Researcher: The target is a HotDog ACOT-type domain-containing protein from Bacteroidota: MEGRTSAGSLAVSTEVVLPNDTNALGNLMGGRLLHWMDVNTAIAAHRHCRTIVVTAAVNNVSFGSPIKLASIVTLESKVSRAFTTSMEVSLDVYIED

The starting antibody Fv, numbered sequentially along each chain, is: VH: EVQLVESGGGLVQPGGSLRLSCAASGFTLSSYWMSWVRQAPGKGLEWVSVIFKSGLIRYADSVKGRFTISRHNSKNTLYLQMNSLRAEDTAVYYCARDDYGFDVWGQGTTVTVSS VL: DIVMTQSPSFLSASVGDRVTITCRASQGKFNEVAWYQQKPGKAPKLLIYATDKLQSGVPSRFSGSGSGTEFTLTISSLQPEDFATYYCQQKDVNGFATFGQGTKLEIK

Here is the predicted structure of the unmutated complex.
């Protein structure tokens, strides 16, 4: 696992916040965002291992404000370190209004 | 019928270890986020840990480094390995299916950490 | 890091009353809450998820709303079976969850 480049595990997802993704205030539901992050990081881990995903650690993210309807959310993840039975995945999230 | 059943609770001395199990039926455990939530006697609910569908794991600060969440997909079972137990870990431990909220709960298993 | 503070901690009300329980998050960034009912000796029961969505099988007298850091659970006409402790719960964008300290609702 040591020595594989992060480019080989790169996963990029782009989502548009649609009405069904929002609560009554027009803000992206946290559960929806978590699902998108879960899938994106799983893809990066899979590309690295090419097998069943093992335990992964992912960095925390934070946002300055709620994510609104019609925003474009880009999720970018890659394996940053790998160990025998675990890995670290780096995730970046970009918001475009 | 969707059901979660916890087991493995008991009396243990401080510094000891215990492994909790949560058997799921009526759904595939790995298709959902799964959490452990605990409740000390007479106290409120405290989230302990989650394992995501992807295998991503998070821990509450109070248990990080001491507790390990895991699952065995072919047994459809969730686990919580608890090491270096302290008196403040005394609680009823629930496993819960986690989606937008905890929509399925087990009955709980009691862990008592006492001399 | 998020702290959820419920208000009031204790509430006494009569059957038929409209009851409101408030939950305040310490941070106002990307928040949504779930609400749970717990009766003595039982596991919690999900009432509301994603701030304002009613869980299947939950009576329509229960509703949720929220704005910024403040979220409410409302029971429009209190029934005798609604005697319980109520918890709000927030999950942040990184999957960490936090419960409020609880609100014990007693029937007068």
């Amino acid at each position: 696992m040591e020595g594989r480049t992060s480019a080989g595990s790169l996963a990029v997802s782009t989502e548009v916040v649609l009405p069904n993704d929002t609560n009554a205030l027009g803000n992206l539901m946290g559960g929806r965002l978590l699902h998108w992050m879960d899938v994106n990081t799983a893809i990066a881990a899979h590309r690295h291992c090419r097998t069943i995903v093992v335990t992964a650690a992912v960095n925390n993210v934070s946002f300055g404000s709620p994510i609104k309807l019609a925003s474009i959310v880009t999720l970018e993840s890659k394996v940053s370190r790998a160990f025998t039975t675990s890995m670290e995945v780096s995730l970046d999230v970009y918001i475009e209004d | 019928e969707v059901q979660l059943v916890e087991s493995g609770g008991g009396l243990v001395q401080p510094g000891g270890s215990l492994r909790l199990s949560c058997a799921a039926s009526g759904f595939t455990l790995s298709s959902y986020w799964m959490s452990w939530v605990r409740q000390a006697p007479g106290k409120g609910l405290e989230w302990v840990s989650v394992i995501f569908k992807s295998g991503l794991i998070r821990y509450a600060d109070s248990v990080k480094g001491r507790f390990t969440i895991s699952r065995h997909n072919s047994k459809n079972t969730l686990y919580l390995q608890m090491n270096s137990l302290r008196a403040e870990d005394t609680a009823v431990y629930y496993c819960a299916r986690d989606d937008y909220g905890f929509d399925v709960w087990g009955q709980g298993t009691t862990v008592t950490v006492s001399s | 890091d998020i702290v959820m503070t419920q208000s009031p901690s204790f509430l006494s009300a009569s059957v038929g009353d409209r009851v409101t329980i408030t939950c305040r998050a310490s941070q106002g960034k990307f928040n949504e809450v779930a609400w749970y009912q717990q009766k003595p000796g039982k596991a919690p029961k999900l009432l509301i998820y994603a701030t304002d969505k009613l869980q299947s099988g939950v009576p329509s007298r229960f509703s949720g709303s929220g704005s910024g850091t403040e979220f409410t659970l409302t029971i429009s006409s209190l029934q005798p079976e609604d005697f319980a402790t109520y918890y709000c719960q927030q999950k942040d964008v990184n999957g960490f969850a936090t419960f409020g300290q609880g609100t014990k609702l007693e029937i007068k």

All structures and outcomes here are computed predictions, with no experimental confirmation.

Give me a call on heavy-chain H:F52L with light-chain L:N31D: keep, cut, or indifferent?

Modeller: Indifferent; predicted binding is flat, so the starting Fv remains the working design. In CDR-H2, leucine rests against the target's D38, as phenylalanine did. In CDR-L1, L:N31 had no stable partner, while aspartate hydrogen-bonds to target N23 and touches L25. Lost packing on target L33 and L34 may offset the gains.

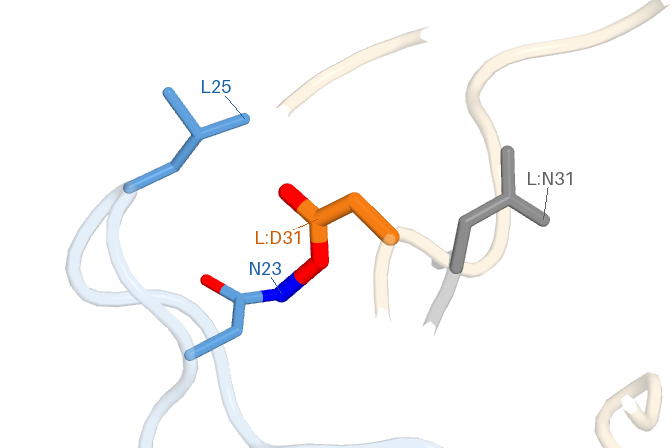
L:N31D near N23 and L25, with the old side chain gray, the new one orange and the target's residues, always unprefixed, blue. Each close-up shows one of several predicted models, with close polar atoms joined by dashes; a bond that most other predictions lack is treated as absent in the text.

Researcher: Tag the design carrying H:G55K, L:A50I and L:D92N as better, worse or a tie.

Modeller: Worse, as predicted, with no reliable pose. H:G55 in CDR-H2 grazed the target strand at T55 and A56, L:A50 in CDR-L2 lay against M29, and L:D92 in CDR-L3 brushed L34. The larger lysine or isoleucine may not fit.

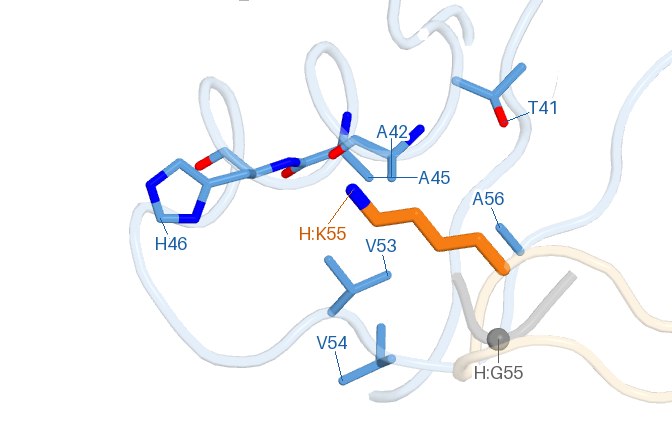
H:G55K with target T41, A42, V54 and A56.

Researcher: Rate H:F52I with H:R58L as positive, negative or null for affinity.

Modeller: Negative, most likely; the complex is no longer confidently modelled. H:R58, in CDR-H2, hydrogen-bonded to target N60 and the V58 backbone, which leucine's side chain cannot do. Isoleucine also branches closer to the backbone than H:F52 and may sit poorly against D38.

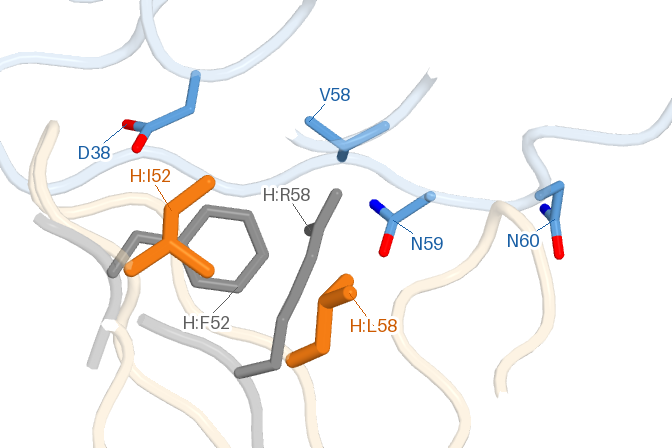
H:R58L and H:F52I with target D38, V58 and N60.

Researcher: Predict the consequence of H:F52N and L:V93T for target engagement.

Modeller: Probably weaker engagement, and the pose is uncertain. L:V93 in CDR-L3 nestled against the target's hydrophobic L33, V61 and F63. Threonine has a similar shape but brings a hydroxyl to that oily patch, while asparagine replaces the ring beside D38. Either added polarity could be costly.

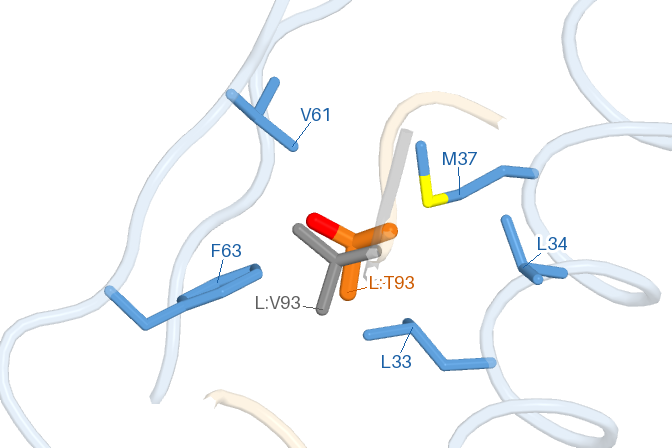
L:V93T with target L33, V61 and F63.

Researcher: Will the target be bound less tightly after L:E32L and L:K91W?

Modeller: Yes, less tightly by prediction, with no dependable pose. L:E32 in CDR-L1 hydrogen-bonded to the backbone of target G30 and G31. Exposed amides at the start of a helix suit a carboxylate, and leucine offers them nothing. Tryptophan may also crowd L34, where CDR-L3's L:K91 lay.

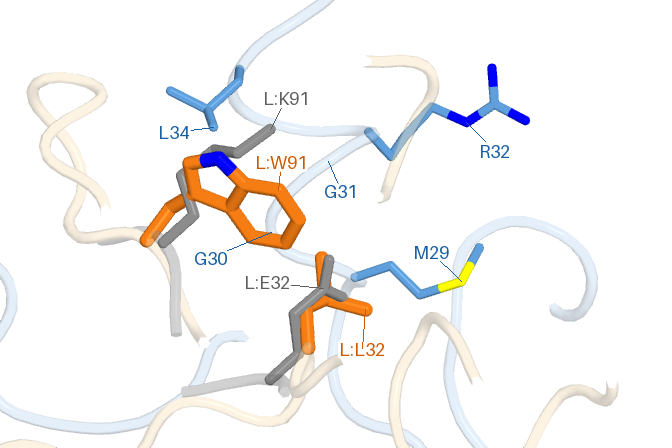
L:E32L and L:K91W with target G30, G31 and L34.

Researcher: Keep, cut or indifferent on H:F52Y with H:G55L?

Modeller: Cut; predicted binding worsens and no pose is convincing. Tyrosine adds a hydroxyl to the ring beside D38, and leucine adds bulk where glycine skimmed T55 and A56. CDR-H2 may lack room for one or both.

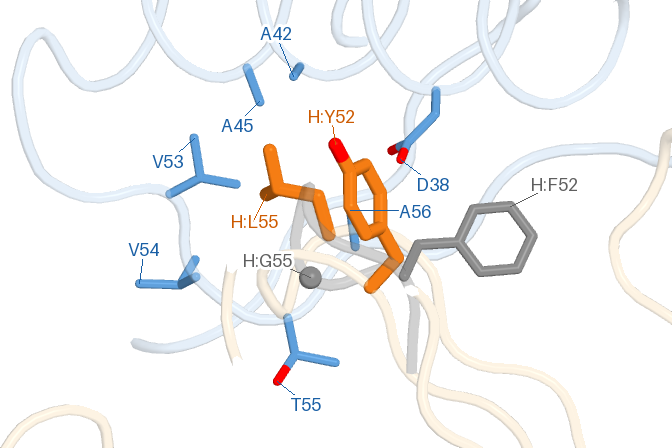
H:G55L and H:F52Y with target D38, T55 and A56.

Researcher: Better, worse or a tie for H:R58F with L:K29F?

Modeller: Better, the prediction says, and this becomes the working design. H:F58 gives up arginine's hydrogen bonds and leans on target V58. In CDR-L1, L:K29 touched G64, whereas L:F29 lies against F63 and S65. Burying nonpolar surface plausibly helps, and arginine's bonds appear dispensable, though neither ring can be credited alone.

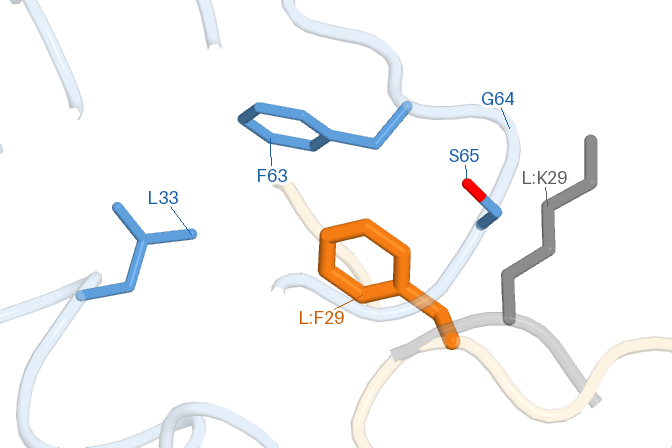
L:K29F with target F63, G64 and S65.

Researcher: How would you rate H:G55M with H:I57F for affinity?

Modeller: Negative, most likely. Both CDR-H2 positions go from glancing contact to real packing, methionine on target V54 and phenylalanine on the T55 to A57 strand. The contacts don't explain the loss.

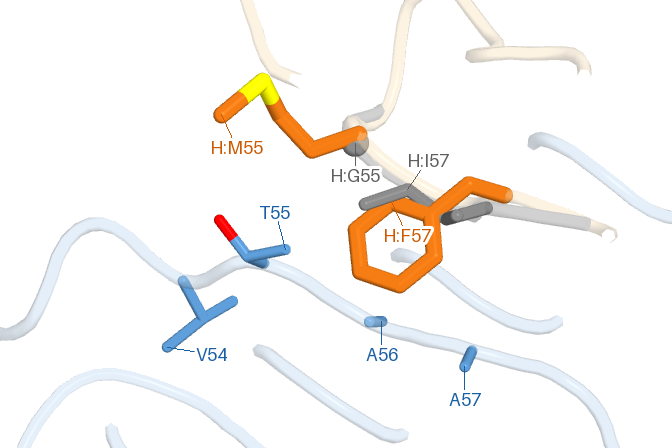
H:I57F and H:G55M with target V54, T55, A56 and A57.

Researcher: What do you predict for engagement with H:F52Y and L:N94K?

Modeller: Probably weaker engagement, without a trustworthy pose. H:F52 sits against both L34 and D38 in the working design, while L:N94 in CDR-L3 has no stable contact there. That casts suspicion on tyrosine's hydroxyl, though the lysine may contribute.

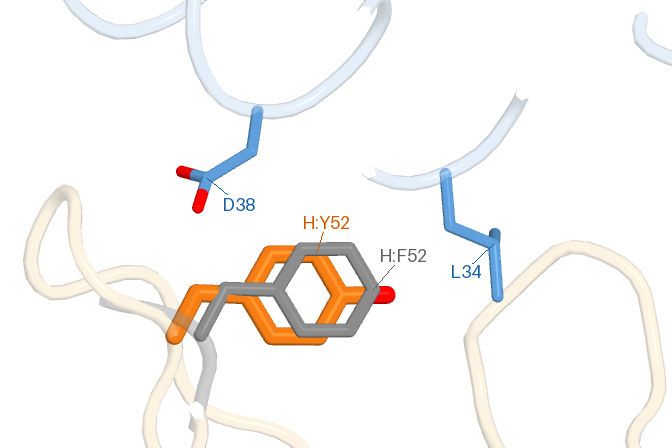
H:F52Y with target L34 and D38.

Researcher: Is the target held less tightly after H:F52L, H:S54K and L:N31D?

Modeller: No, far more tightly by prediction, making this the working design. H:L52 keeps the contacts with L34 and D38. H:K54 loses serine's side-chain bond to D38 but retains the backbone bond and the packing on D38 and A42. The backbones of H:G55 and H:L56 now bond to D38 too, while H:W33 loses its bond. L:D31 bonds to N27, where asparagine's backbone bonded to N23.

Lysine's charge may suit acidic D38, and the other two mutations tied earlier. That was on a different background, however, so the gain belongs to the combination.

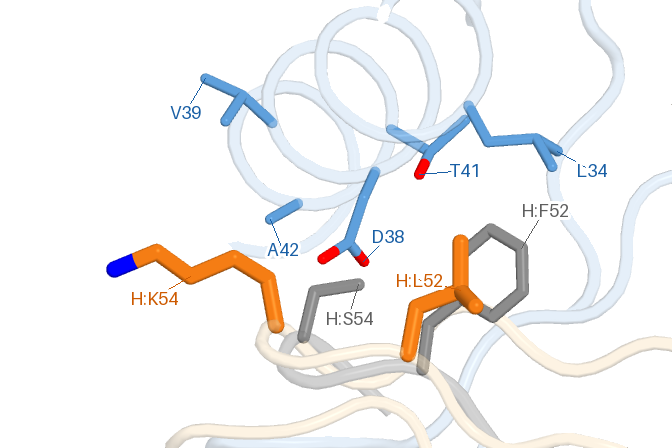
H:S54K and H:F52L with target L34, D38 and A42.

Researcher: Your call on H:L52Y, H:G55E and L:G28N?

Modeller: Cut; predicted binding worsens sharply, and the pose becomes unreliable. Glutamate puts a negative charge where the H:G55 backbone bonded to D38, inviting repulsion. Tyrosine is bulkier than the leucine against L34, and L:G28 in CDR-L1 had only brushed P66.

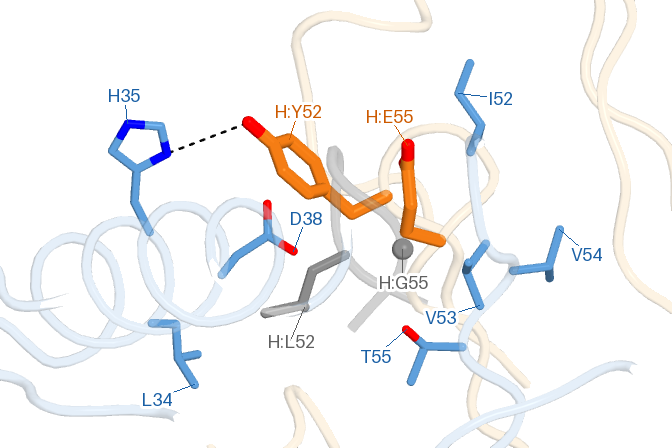
H:G55E and H:L52Y with target L34, D38 and V54.

Researcher: Which tag fits H:L56V with L:E32M: better, worse or tie?

Modeller: Worse, by a large predicted margin, with no credible pose. H:L56 in CDR-H2 reached M37, D38, T41 and V58, and the shorter valine may leave a gap. Methionine removes the carboxylate near M29 and G30, although L:E32 makes only light contact there in the working design.

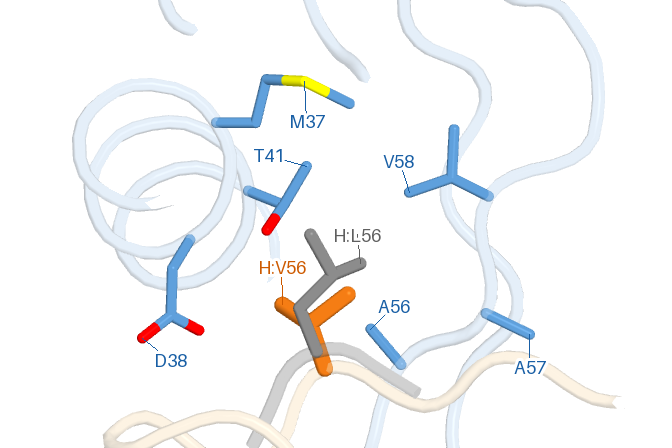
H:L56V with target M37, D38, T41 and V58.

Researcher: Positive, negative or null for H:G55S, L:F30R and L:F96D?

Modeller: Strongly negative, most likely. H:S55 loses glycine's backbone bond to D38, instead touching V53 and bonding to the V54 backbone. In CDR-L1, L:F30 lay on G30 and L33, but arginine only skims the surface. In CDR-L3, aspartate loses L:F96's contact with L34. Charges seem poor substitutes for rings against these leucines.

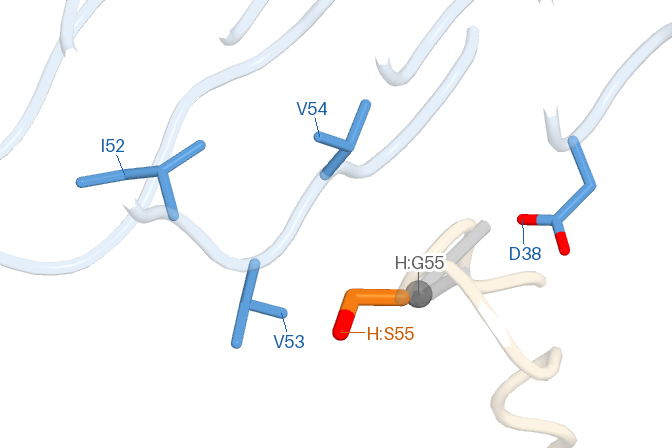
H:G55S with target D38, V53 and V54.

Researcher: What should H:K53D, L:F29V and L:F30I do to engagement?

Modeller: Probably weaken it greatly; no pose is well supported. H:K53 in CDR-H2 bonded to D38 through its backbone, so aspartate would bring like charges together. The smaller, branched light-chain residues may also cover less than the rings did, at F63 to S65 and at G30 and L33.

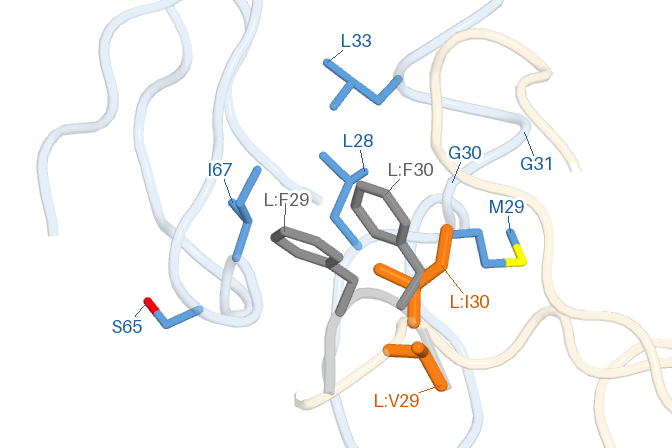
L:F30I and L:F29V with target G30, L33 and S65.

Researcher: Will the target be bound less tightly after H:D99E and L:G28H?

Modeller: No, more tightly in the prediction, so both enter the working design. Histidine rests on the target's loop residue P66, which glycine hardly reached, and rings often pair well with proline. H:D99 in CDR-H3 has no stable target contact before or after mutation. Histidine is the likelier contributor, though it isn't isolated.

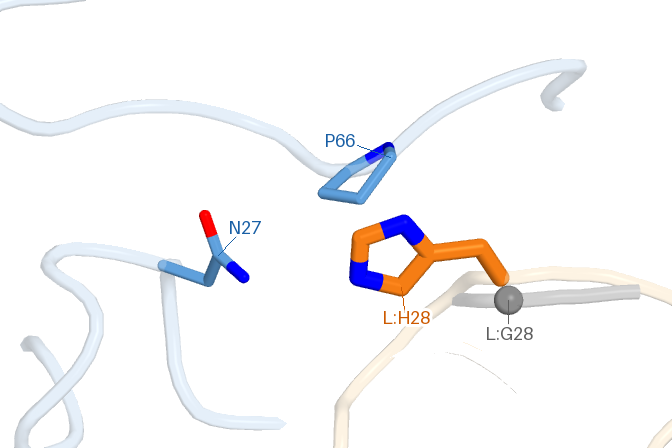
L:G28H with target N27 and P66.

Researcher: Keep, cut or indifferent on H:W33F with H:K54G?

Modeller: Cut; predicted binding worsens. In CDR-H1, phenylalanine keeps tryptophan's contact with L34 but loses G31. Glycine preserves the backbone bond to D38 without lysine's packing, and L:V93 loses L33 and M37. Thinner packing may be the cost.

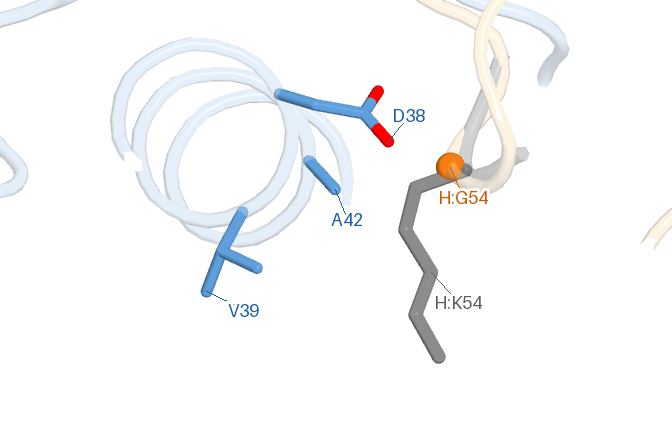
H:K54G with target D38, V39 and A42.

Researcher: Tag L:H28V with L:E32F as better, worse or a tie.

Modeller: Much worse, as modelled. Valine scarcely reaches P66, where histidine sat. L:E32 lay on M29 and bonded to the G30 backbone, while phenylalanine finds no stable partner. Neighbouring L:D31 also loses L25 and N27, suggesting a wider disturbance of CDR-L1.

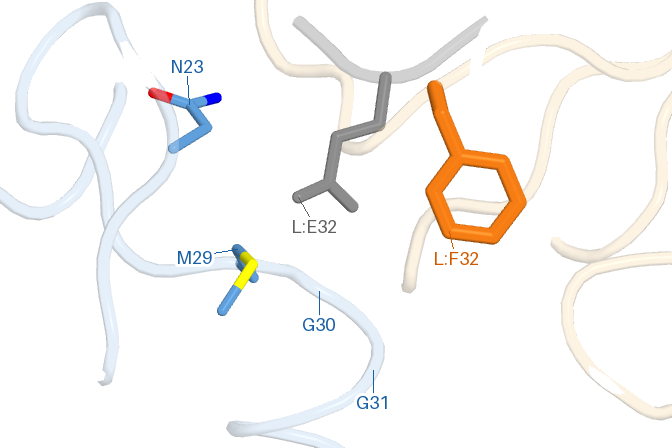
L:E32F with target M29, G30 and G31.

Researcher: Rate H:L56W, L:F30M and L:F96Y for affinity.

Modeller: Strongly negative, most likely, with the pose unresolved. Tryptophan may overfill leucine's place against M37, D38, T41 and A57. Methionine gives up the flat ring on M29, G30 and L33, and tyrosine adds a hydroxyl near nonpolar L34.

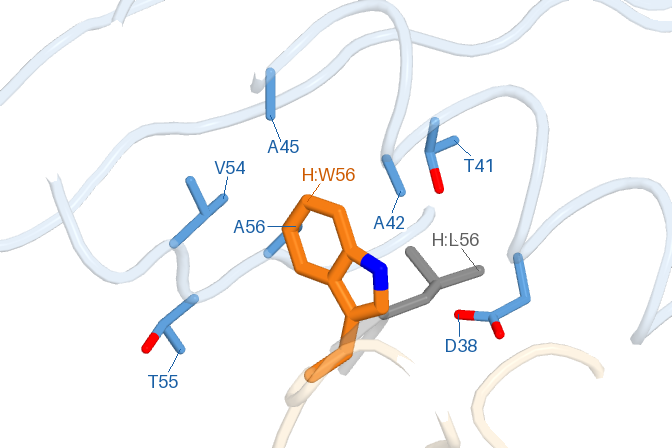
H:L56W with target D38, T41 and A56.

Researcher: Which design is best overall?

Modeller: The one carrying H:F52L, H:S54K, H:R58F, H:D99E, L:G28H, L:K29F and L:N31D. It is predicted to bind far better than the start, with a confidently modelled interface: VH: EVQLVESGGGLVQPGGSLRLSCAASGFTLSSYWMSWVRQAPGKGLEWVSVILKKGLIFYADSVKGRFTISRHNSKNTLYLQMNSLRAEDTAVYYCARDEYGFDVWGQGTTVTVSS VL: DIVMTQSPSFLSASVGDRVTITCRASQHFFDEVAWYQQKPGKAPKLLIYATDKLQSGVPSRFSGSGSGTEFTLTISSLQPEDFATYYCQQKDVNGFATFGQGTKLEIK

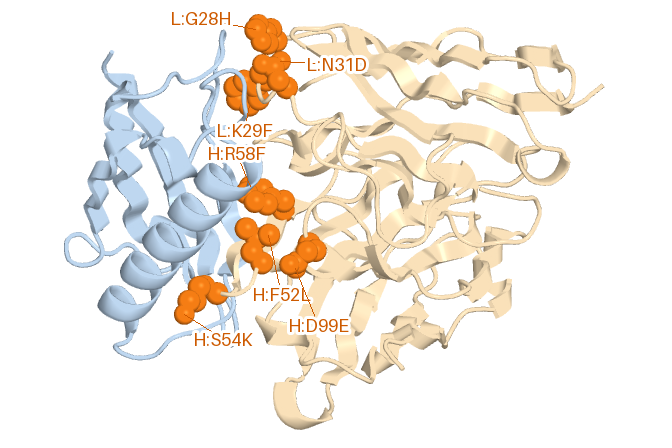
The final complex, with the target pale blue, the binder pale orange and the mutated side chains as orange spheres.

Researcher: What does this target want from a binder?

Modeller: The predictions favor a CDR-H2 loop whose backbone, from H:K53 to H:L56, hydrogen-bonds to target D38, with leucines at H:52 and H:56, lysines at H:53 and H:54, and glycine at H:55. They favor nonpolar cover for the helix face at L33, L34 and M37, from H:W33, H:F58, L:F30, L:V93 and L:F96. In CDR-L1, they favor rings at L:28 and L:29 against P66 and F63, with L:D31 and L:E32 bonding to N27 and the G30 backbone.

They disfavor acids near D38, any tested side chain at H:55, tyrosine at H:52, resizing H:L56, polar groups against the hydrophobic patch and nonpolar replacements for L:E32. Every design changed several residues together, so each single-position preference remains an inference.